# Mutating a nanobody against a flavin reductase like domain-containing protein

Target, a flavin reductase like domain-containing protein: MFQSLGAKTFILPTPVFLVGTYDHTGRPNIMTAAWGGICASQPPSIAVSIRKSRWTYNAILERKSFTINIPSRKLAAQSDFAGMHSGRDTDKFTALNLTPVPAEHVDAPGIAECPVIVELTLSHTLELGSHTQFIGEIMDVKVDSACMREDGLPDPALIDPLLFAPLVQEYWAISQFEARAFSAGHALTHSAVLG

Starting nanobody (both chains numbered sequentially): QVQLVESGGGSVQAGGSLRLSCAASGSDFIIFVMGWYRQAPGKQRELVAAITKFGNANYADFVKGRFTISRDNAKNTVYLQMNSLKPEDTAVYYCKALARIGGSYGPAEQYWGQGTQVTVSS

Computed backbone of the complex, before any changes:
């Protein structure tokens, strides 16, 4: 038996994105967003939805540039703080003791303490009522070398990304490797009963 | 420092076309965004079109497909092709760039050109 929760913004998990921008005066800012994800493979693109009242909203429109920084679980408190406070009133890099680094390809700061920094140029916007969805084309993905496997691919366990659970308002972390994608399903092909 | 020089303005009859150019010059700079703004007498300066160094363009609603912005990164030049011109398009058109000077690790700075007059007669 299913229980209805109504029309709620509930899926699991959502990412936790720390969105990096320079404001109109050139000050770096951080804003936490959970309404986002990869939205296209070609060109590689990320969508993130941001309220029009946020300082970051105007920064993205003005500079056409932002970063998405993936925090590890150790940054849960910092991520929560950055989502609750306006960059208009608070220098969040200083307040959280985080280090801005200039992006190579876009006019926005990355966060040195995040294991993954994605550099994005604004390609599209979509008005969705309370939020504007920004579509960014990925110009580069930078991963902390300490989070790389010997085969040259990023290691999700070492990245240890922070996750969000809407509605219940909780931060979670990943558990463990489960299975190889595009492979695990082959076991079911061999077990299938043909009718 | 970055210097922007507009060209291609002038007078044209309604329904006609003009192509504006803006060339950026200087040493050791990277331009992230270039764009065009316009200001009619007694009006505030308004965005016309902008384009990123990766080719992503956006337009003001009043353009309605009549103008096309393009960019030649090798020449550090932005173009505005203006078709189906109306008397309401009469204004001074300004080039704007967001650029980072070499050796700088901070945010890009704004640079403006001197403007070029576009006059559309009925």
């Amino acid at each position: 038996m299913f229980q209805s929760l109504g029309a709620k913004t509930f899926i699991l998990p959502t990412p936790v994105f720390l969105v990096g921008t320079y404001d109109h005066t050139g000050r770096p800012n951080i804003m936490t967003a959970a309404w986002g994800g990869i939205c296209a493979s070609q060109p590689p693109s990320i969508a993130v939805s941001i309220r029009k009242s946020r300082w970051t909203y105007n920064a993205i429109l003005e500079r056409k540039s932002f970063t998405i920084n993936i925090p590890s679980r150790k940054l849960a408190a910092q991520s929560d703080f950055a989502g609750m406070h306006s960059g208009r009133d608070t220098d969040k890099f200083t307040a959280l003791n985080l280090t801005p680094v200039p992006a190579e390809h876009v006019d926005a700061p990355g966060i040195a303490e995040c294991p993954v920094i994605v550099e994005l140029t604004l390609s599209h916007t979509l008005e969705l009522g309370s939020h504007t969805q920004f579509i960014g084309e990925i110009m580069d993905v930078k991963v902390d070398s300490a989070c790389m496997r010997e085969d040259g691919l990023p290691d999700p366990a070492l990245i240890d990304p922070l996750l969000f659970a809407p509605l219940v308002q909780e931060y979670w972390a990943i558990s463990q490797f489960e299975a190889r994608a595009f492979s695990a399903g082959h076991a079911l092909t061999h077990s299938a009963v043909l009718g | 420092q970055v210097q922007l020089v507009e060209s291609g303005g002038g007078s044209v009859q309604a329904g006609g076309s003009l192509r504006l150019s803006c060339a950026a010059s200087g040493s050791d700079f990277i331009i992230f965004v270039m764009g065009w703004y316009r200001q009619a007498p007694g009006k505030q300066r308004e965005l016309v079109a902008a384009i990123t160094k990766f080719g992503n363009a956006n337009y003001a609603d009043f353009v309605k497909g009549r103008f096309t912005i393009s960019r030649d990164n090798a020449k550090n030049t932005v173009y505005l092709q203006m078709n189906s011109l109306k008397p309401e398009d009469t204004a001074v058109y300004y080039c704007k760039a967001l650029a980072r000077i070499g050796g700088s690790y901070g945010p890009a700075e704004q640079y403006w050109g001197q403007g070029t007059q576009v006059t559309v007669s009925s």

All structures and binding effects here, however plausible, were computed rather than measured.

## I101S

Ile101, in the nanobody's CDR3, had no lasting contact with the target. So here was the deal with the I101S variant: it was predicted to bind better, and it became the incumbent. Ser101 made no lasting contact either, so the interface offered no explanation for the gain.

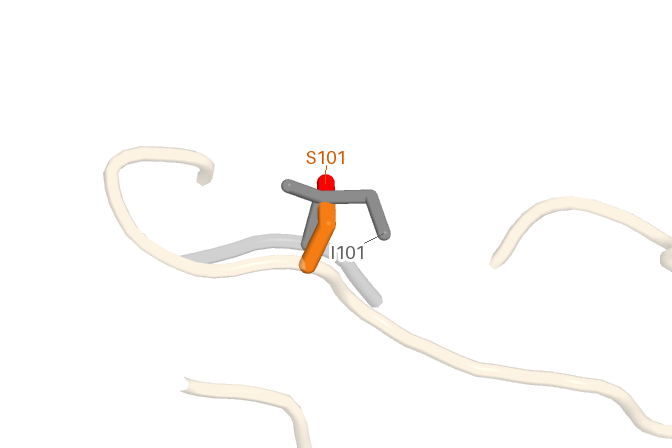
I101S, with no target residue near enough to draw; close-ups show old side chains in gray, new ones in orange and target residues in blue. In every panel, a dashed line is a polar contact in that particular model; the discussion ignores those that don't recur across predictions.

## P107T

Pro107 in CDR3 rested against the target's Tyr22 and Gly26. Assuming the binder acquired P107T, the complex was expected to be far less stable, so proline stayed. No reliable binding arrangement emerged. Proline's ring probably both fitted against the tyrosine and held the loop in shape, which the more flexible, polar threonine could not match.

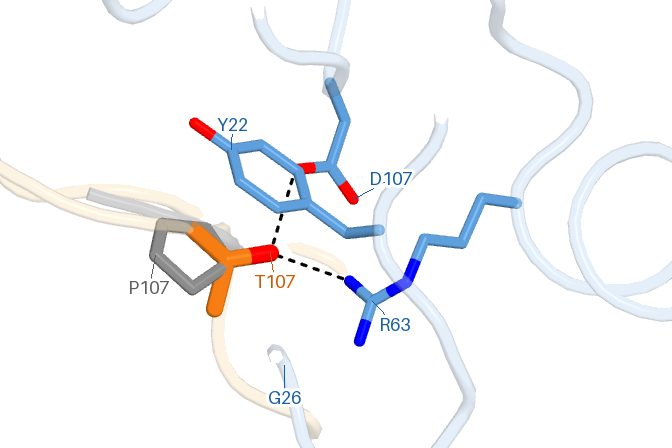
P107T beside the target's Tyr22, Gly26, Arg63 and Asp107.

## Y105G and P107E

This variant changed CDR3's Tyr105, which lay against the target's Pro102, together with Pro107. Its affinity was estimated to be far lower than the incumbent's, and it was discarded. Its position on the target was uncertain. Glycine presumably forfeited a ring-to-ring contact, while glutamate brought charge to the Tyr22 patch; either could have hurt.

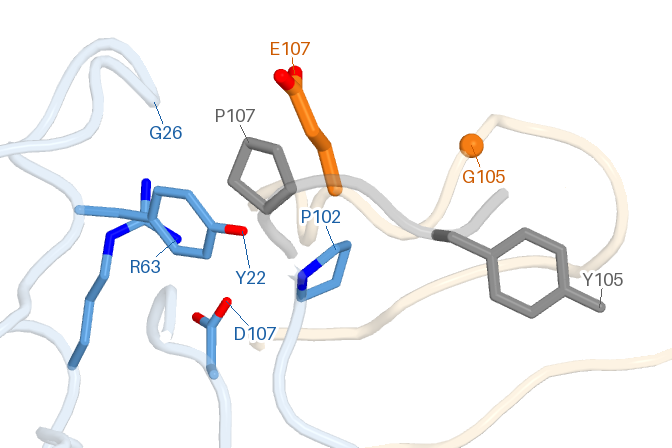
Y105G and P107E laid onto the incumbent's pose, near the target's Tyr22, Gly26 and Pro102.

## F32K and N58R

Phe32 in CDR1 covered the target's loop residues Val106 and Asp107, while Asn58 in CDR2 only grazed the target's Lys64. F32K with N58R yielded a binder predicted to grip far less firmly than the incumbent, and neither was kept. With no dependable placement to inspect, the likely suspects were lost aromatic packing and a positive charge introduced near Lys64.

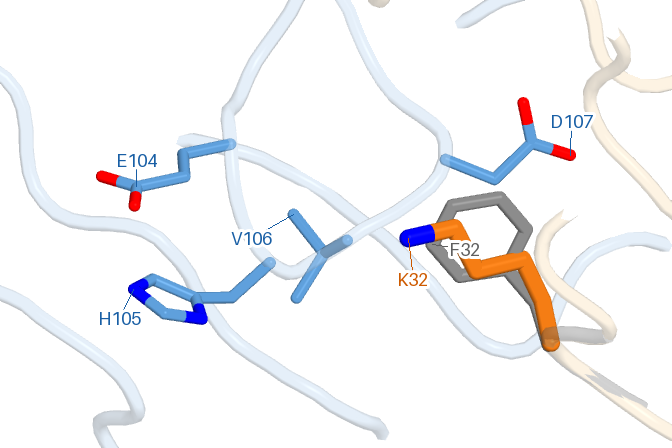
F32K laid onto the incumbent's pose, beside target residues Glu104 to Asp107.

## L98M and A108E

In CDR3, Leu98 leaned on the target's helical Arg63. Ala108 hydrogen-bonded through its backbone to Arg63 and the target's Asp107, also nestling against the latter. L98M and A108E in the binder: predicted to be a far poorer binder than the incumbent, which stood. The variant found no convincing fit. Glutamate may have crowded and repelled Asp107, though methionine could also have contributed.

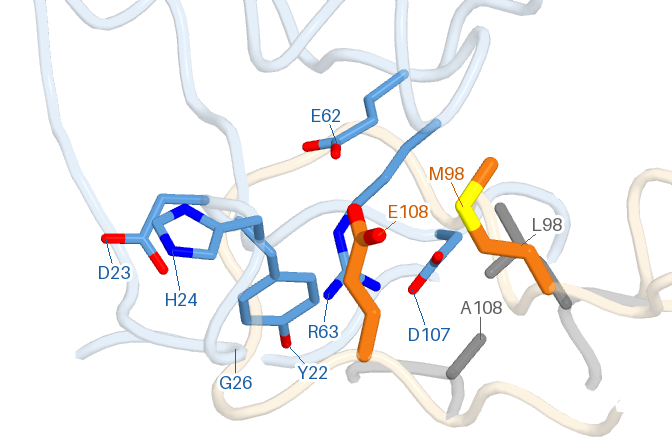
L98M and A108E laid onto the incumbent's pose, near the target's Glu62, Arg63 and Asp107.

## T52H and F54Y

In CDR2, Thr52 touched the target's Lys64, and Phe54 lay on its strand residues Thr121 and Met139. The story with the T52H and F54Y variant was that predicted binding was far worse, so it was dropped. Its placement was unreliable. Histidine might have been too bulky beside Lys64, but its effect could not be separated from that of tyrosine's added hydroxyl.

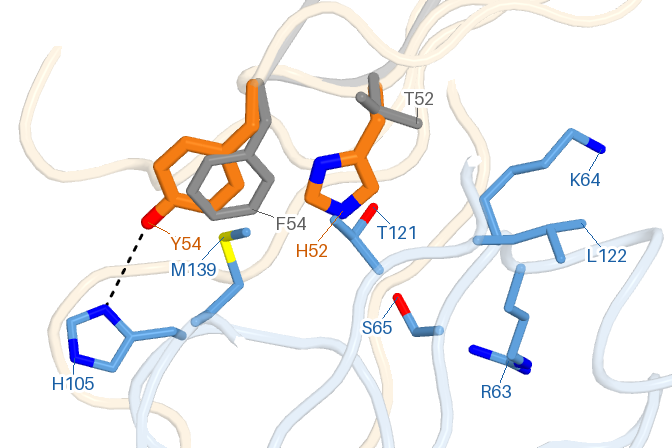
T52H and F54Y near the target's Lys64, Thr121 and Met139.

## F54R and N56F

Phe54 was changed again, now alongside CDR2's Asn56, which touched the target's Ser123. With F54R and N56F, the complex was expected to be far more stable, and this variant became the incumbent.

Arg54 formed a salt bridge with the target's Glu137. Phe56 spread across Lys64, Leu122, Ser123 and His124, and the binder's Asn58 gained a hydrogen bond to Lys64. The pair appeared to suit these strands by matching an acidic side chain with a basic one and covering more surface, though neither mutation could be credited alone.

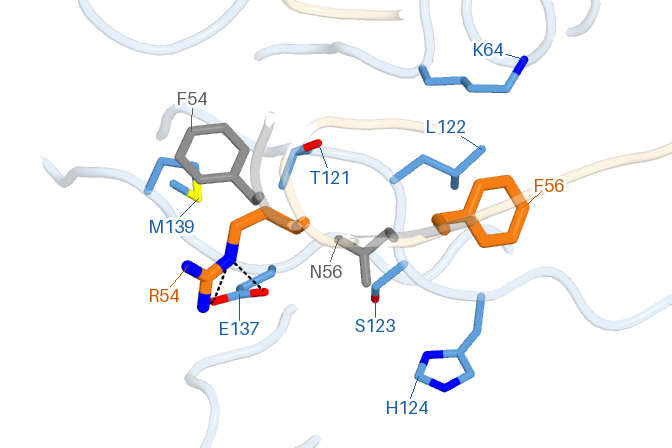
F54R and N56F with the target's Lys64, Leu122, Ser123, His124 and Glu137.

## V33G

Val33 in CDR1 sat against the target's Lys64. The V33G variant's affinity was estimated to be far below the incumbent's, so valine remained. No trustworthy complex was obtained. Glycine probably removed support for the hydrocarbon stretch of the lysine side chain, and may also have loosened the binder's backbone.

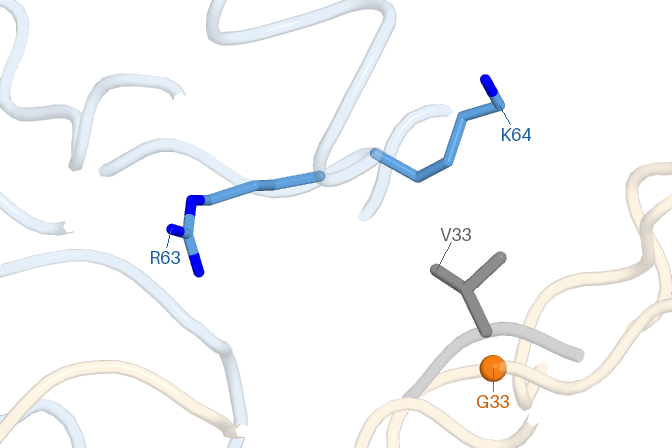
V33G beside the target's Arg63 and Lys64.

## F56N and Y105R

Here Phe56, lying across the target's Lys64 and Leu122 to His124, reverted to asparagine, while Tyr105, on the target's Pro102, became arginine. The pair yielded a binder modelled to grip far less firmly than the incumbent, and it was set aside. Its binding mode was unresolved, perhaps because two aromatic contacts had disappeared at once.

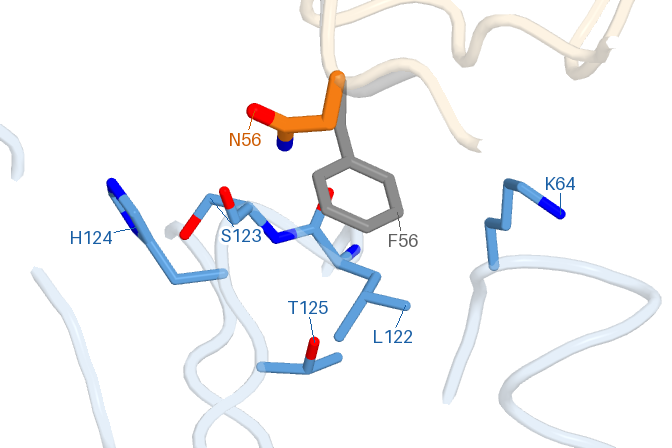
F56N laid onto the incumbent's pose, near the target's Lys64 and Leu122 to Thr125.

## T52V and Y105E

Thr52 adjoined the target's Lys64, and Tyr105 its Pro102. T52V and Y105E in the binder: predicted to bind far more weakly than the incumbent, so neither was adopted. The variant could not be placed with confidence. Valine kept threonine's shape but lacked its hydroxyl, whereas glutamate replaced a ring with a charge, arguably the greater disruption.

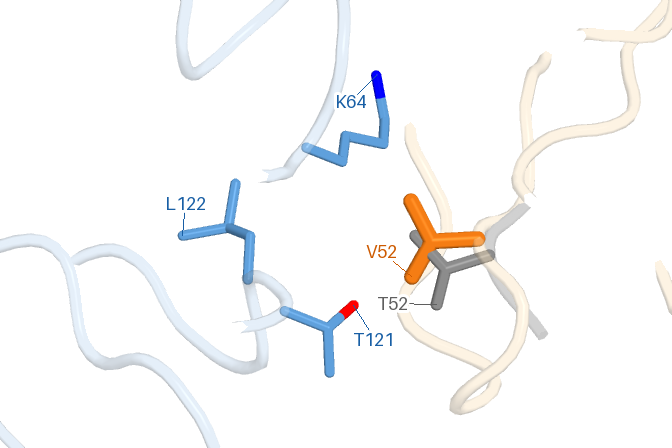
T52V laid onto the incumbent's pose, near the target's Lys64, Thr121 and Leu122.

## K53R and R54Y

Lys53 in CDR2 had no consistent target contact, while Arg54 paired with the target's Glu137. Here was the deal with the K53R and R54Y variant: it was predicted to bind worse, and the incumbent held.

Arg53 only brushed the target's His105. Tyr54 hydrogen-bonded to the backbone of that histidine and lay on Thr121 and Met139. Phe56 traded its contacts with Lys64 and His124 for Thr121 and Glu137. These new interactions apparently did not repay the lost salt bridge and packing.

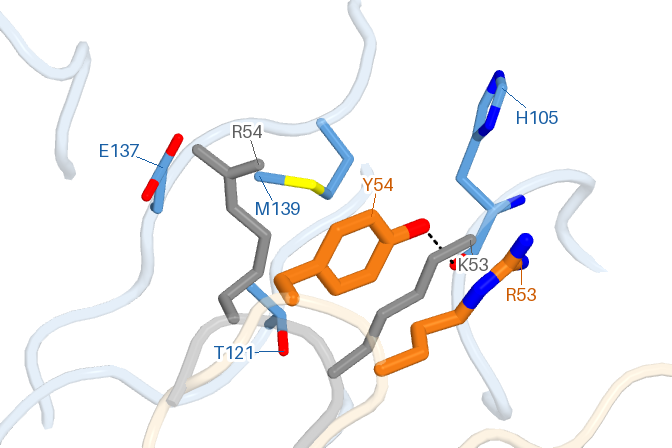
K53R and R54Y with the target's His105, Thr121, Glu137 and Met139.

## R54L and Y105R

This variant replaced both Arg54, the partner of the target's Glu137, and Tyr105, the partner of its Pro102. Given R54L and Y105R, the complex was expected to be far less stable, and both were rejected.

The binder shifted on the target. Leu54 touched Thr121 and Glu137 but could not pair with the charge, Arg105 scarcely reached Pro102, and Leu98 lost contact with the target's Arg63. Weakening two anchors together plausibly caused the drift.

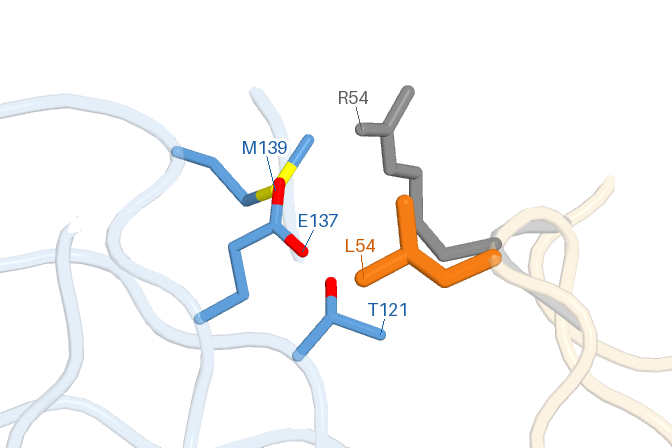
R54L beside the target's Thr121, Glu137 and Met139.

## Y105R and P107L

Tyr105 and Pro107 held CDR3 against the target's Pro102, Tyr22 and Gly26. The affinity of the Y105R and P107L variant was estimated to be far lower than the incumbent's, so it went no further. No credible arrangement was found. Leucine preserved nonpolar character, hinting that proline's shape mattered, although losing Tyr105 could also have explained the result.

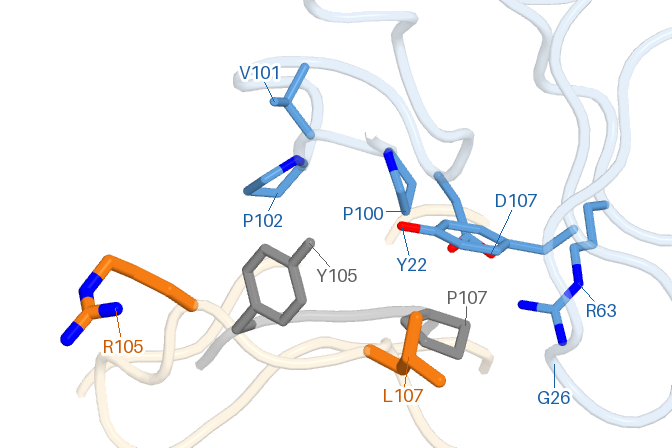
Y105R and P107L laid onto the incumbent's pose, near the target's Tyr22, Gly26 and Pro102.

## A50L and A108V

Ala50 in CDR2 made only glancing contact with the target's Lys64, while Ala108 sat against its Asp107, with backbone hydrogen bonds to that residue and Arg63. A50L with A108V yielded a binder computed to grip far less firmly than the incumbent, and both alanines stayed. How it would dock was unclear. One or both sites probably lacked room for a branched side chain.

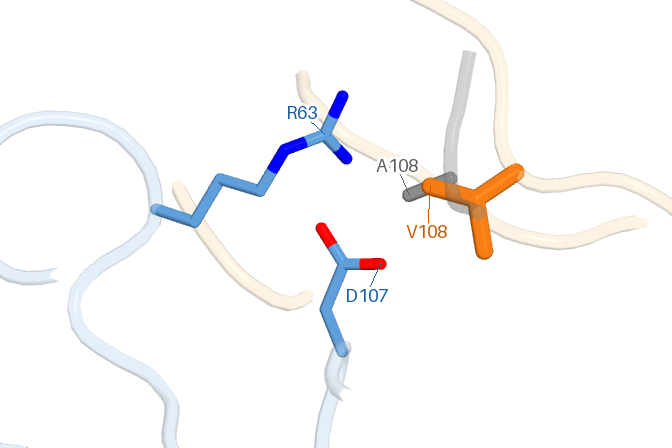
A108V laid onto the incumbent's pose, beside the target's Arg63 and Asp107.

## L98F and G106L

In CDR3, Leu98 met the target's Arg63, and Gly106 just skimmed its Tyr22. L98F and G106L in the binder: expected to be a better binder than the incumbent, which it replaced.

Phe98 contacted both Glu62 and Arg63 on the target's helix, and the binder's Gln110 gained a hydrogen bond to the backbone of the target's His24. Leu106 made no persistent contact. The broader aromatic face was a plausible source of the gain, but leucine might have helped by restraining the loop.

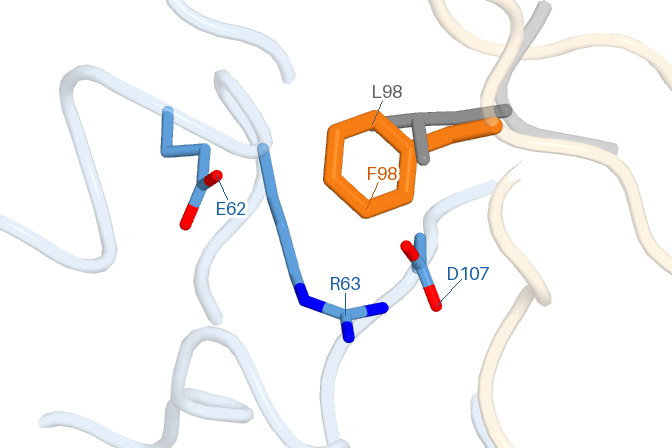
L98F with the target's Glu62, Arg63 and Asp107.

## What the target wants from a binder

The best design carried F54R, N56F, L98F, I101S and G106L, and was predicted to bind far better than the starting nanobody.

Final sequence: QVQLVESGGGSVQAGGSLRLSCAASGSDFIIFVMGWYRQAPGKQRELVAAITKRGFANYADFVKGRFTISRDNAKNTVYLQMNSLKPEDTAVYYCKAFARSGGSYLPAEQYWGQGTQVTVSS

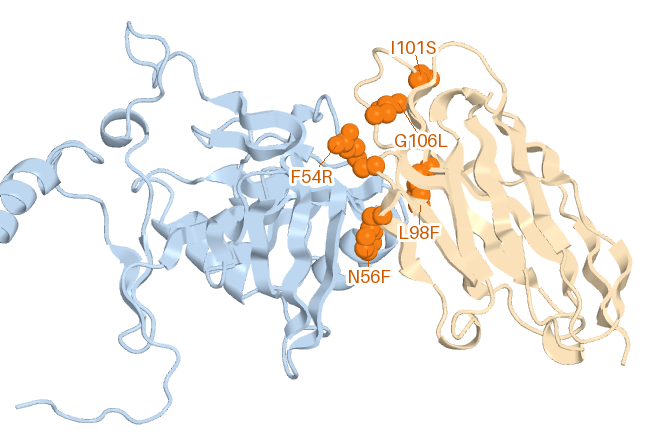
The final complex, with the target pale blue, the binder pale orange and side chains that differ from the start as orange spheres.

In CDR2, the predictions favored a positive side chain at position 54 facing the target's Glu137, together with an aromatic ring at 56 across Leu122 to His124. The target's Lys64 was a hub, contacted by the binder's Val33, Thr52, Phe56 and Asn58, while the binder's Phe32 covered the target's Val106 and Asp107.

In CDR3, they favored an aromatic at 98 against the target's Glu62 and Arg63 (tested only with Leu106), tyrosine at 105 on Pro102, proline at 107 on Tyr22 and Gly26, and a small alanine at 108 with its backbone bonded to Arg63 and Asp107. Polar support in the final model came from the binder's Lys96 pairing with Glu62, Arg100 bonding to the backbone of Ala103 and Glu104, and Gln110 bonding to His24.

The clearest things to avoid were stripping away Val33's side chain and replacing Pro107, since single mutations at each were predicted to be very costly. The predictions also disfavored giving up the Arg54 salt bridge, replacing the rings at 32, 56 or 105, and enlarging Ala108, although that evidence came only from paired mutations.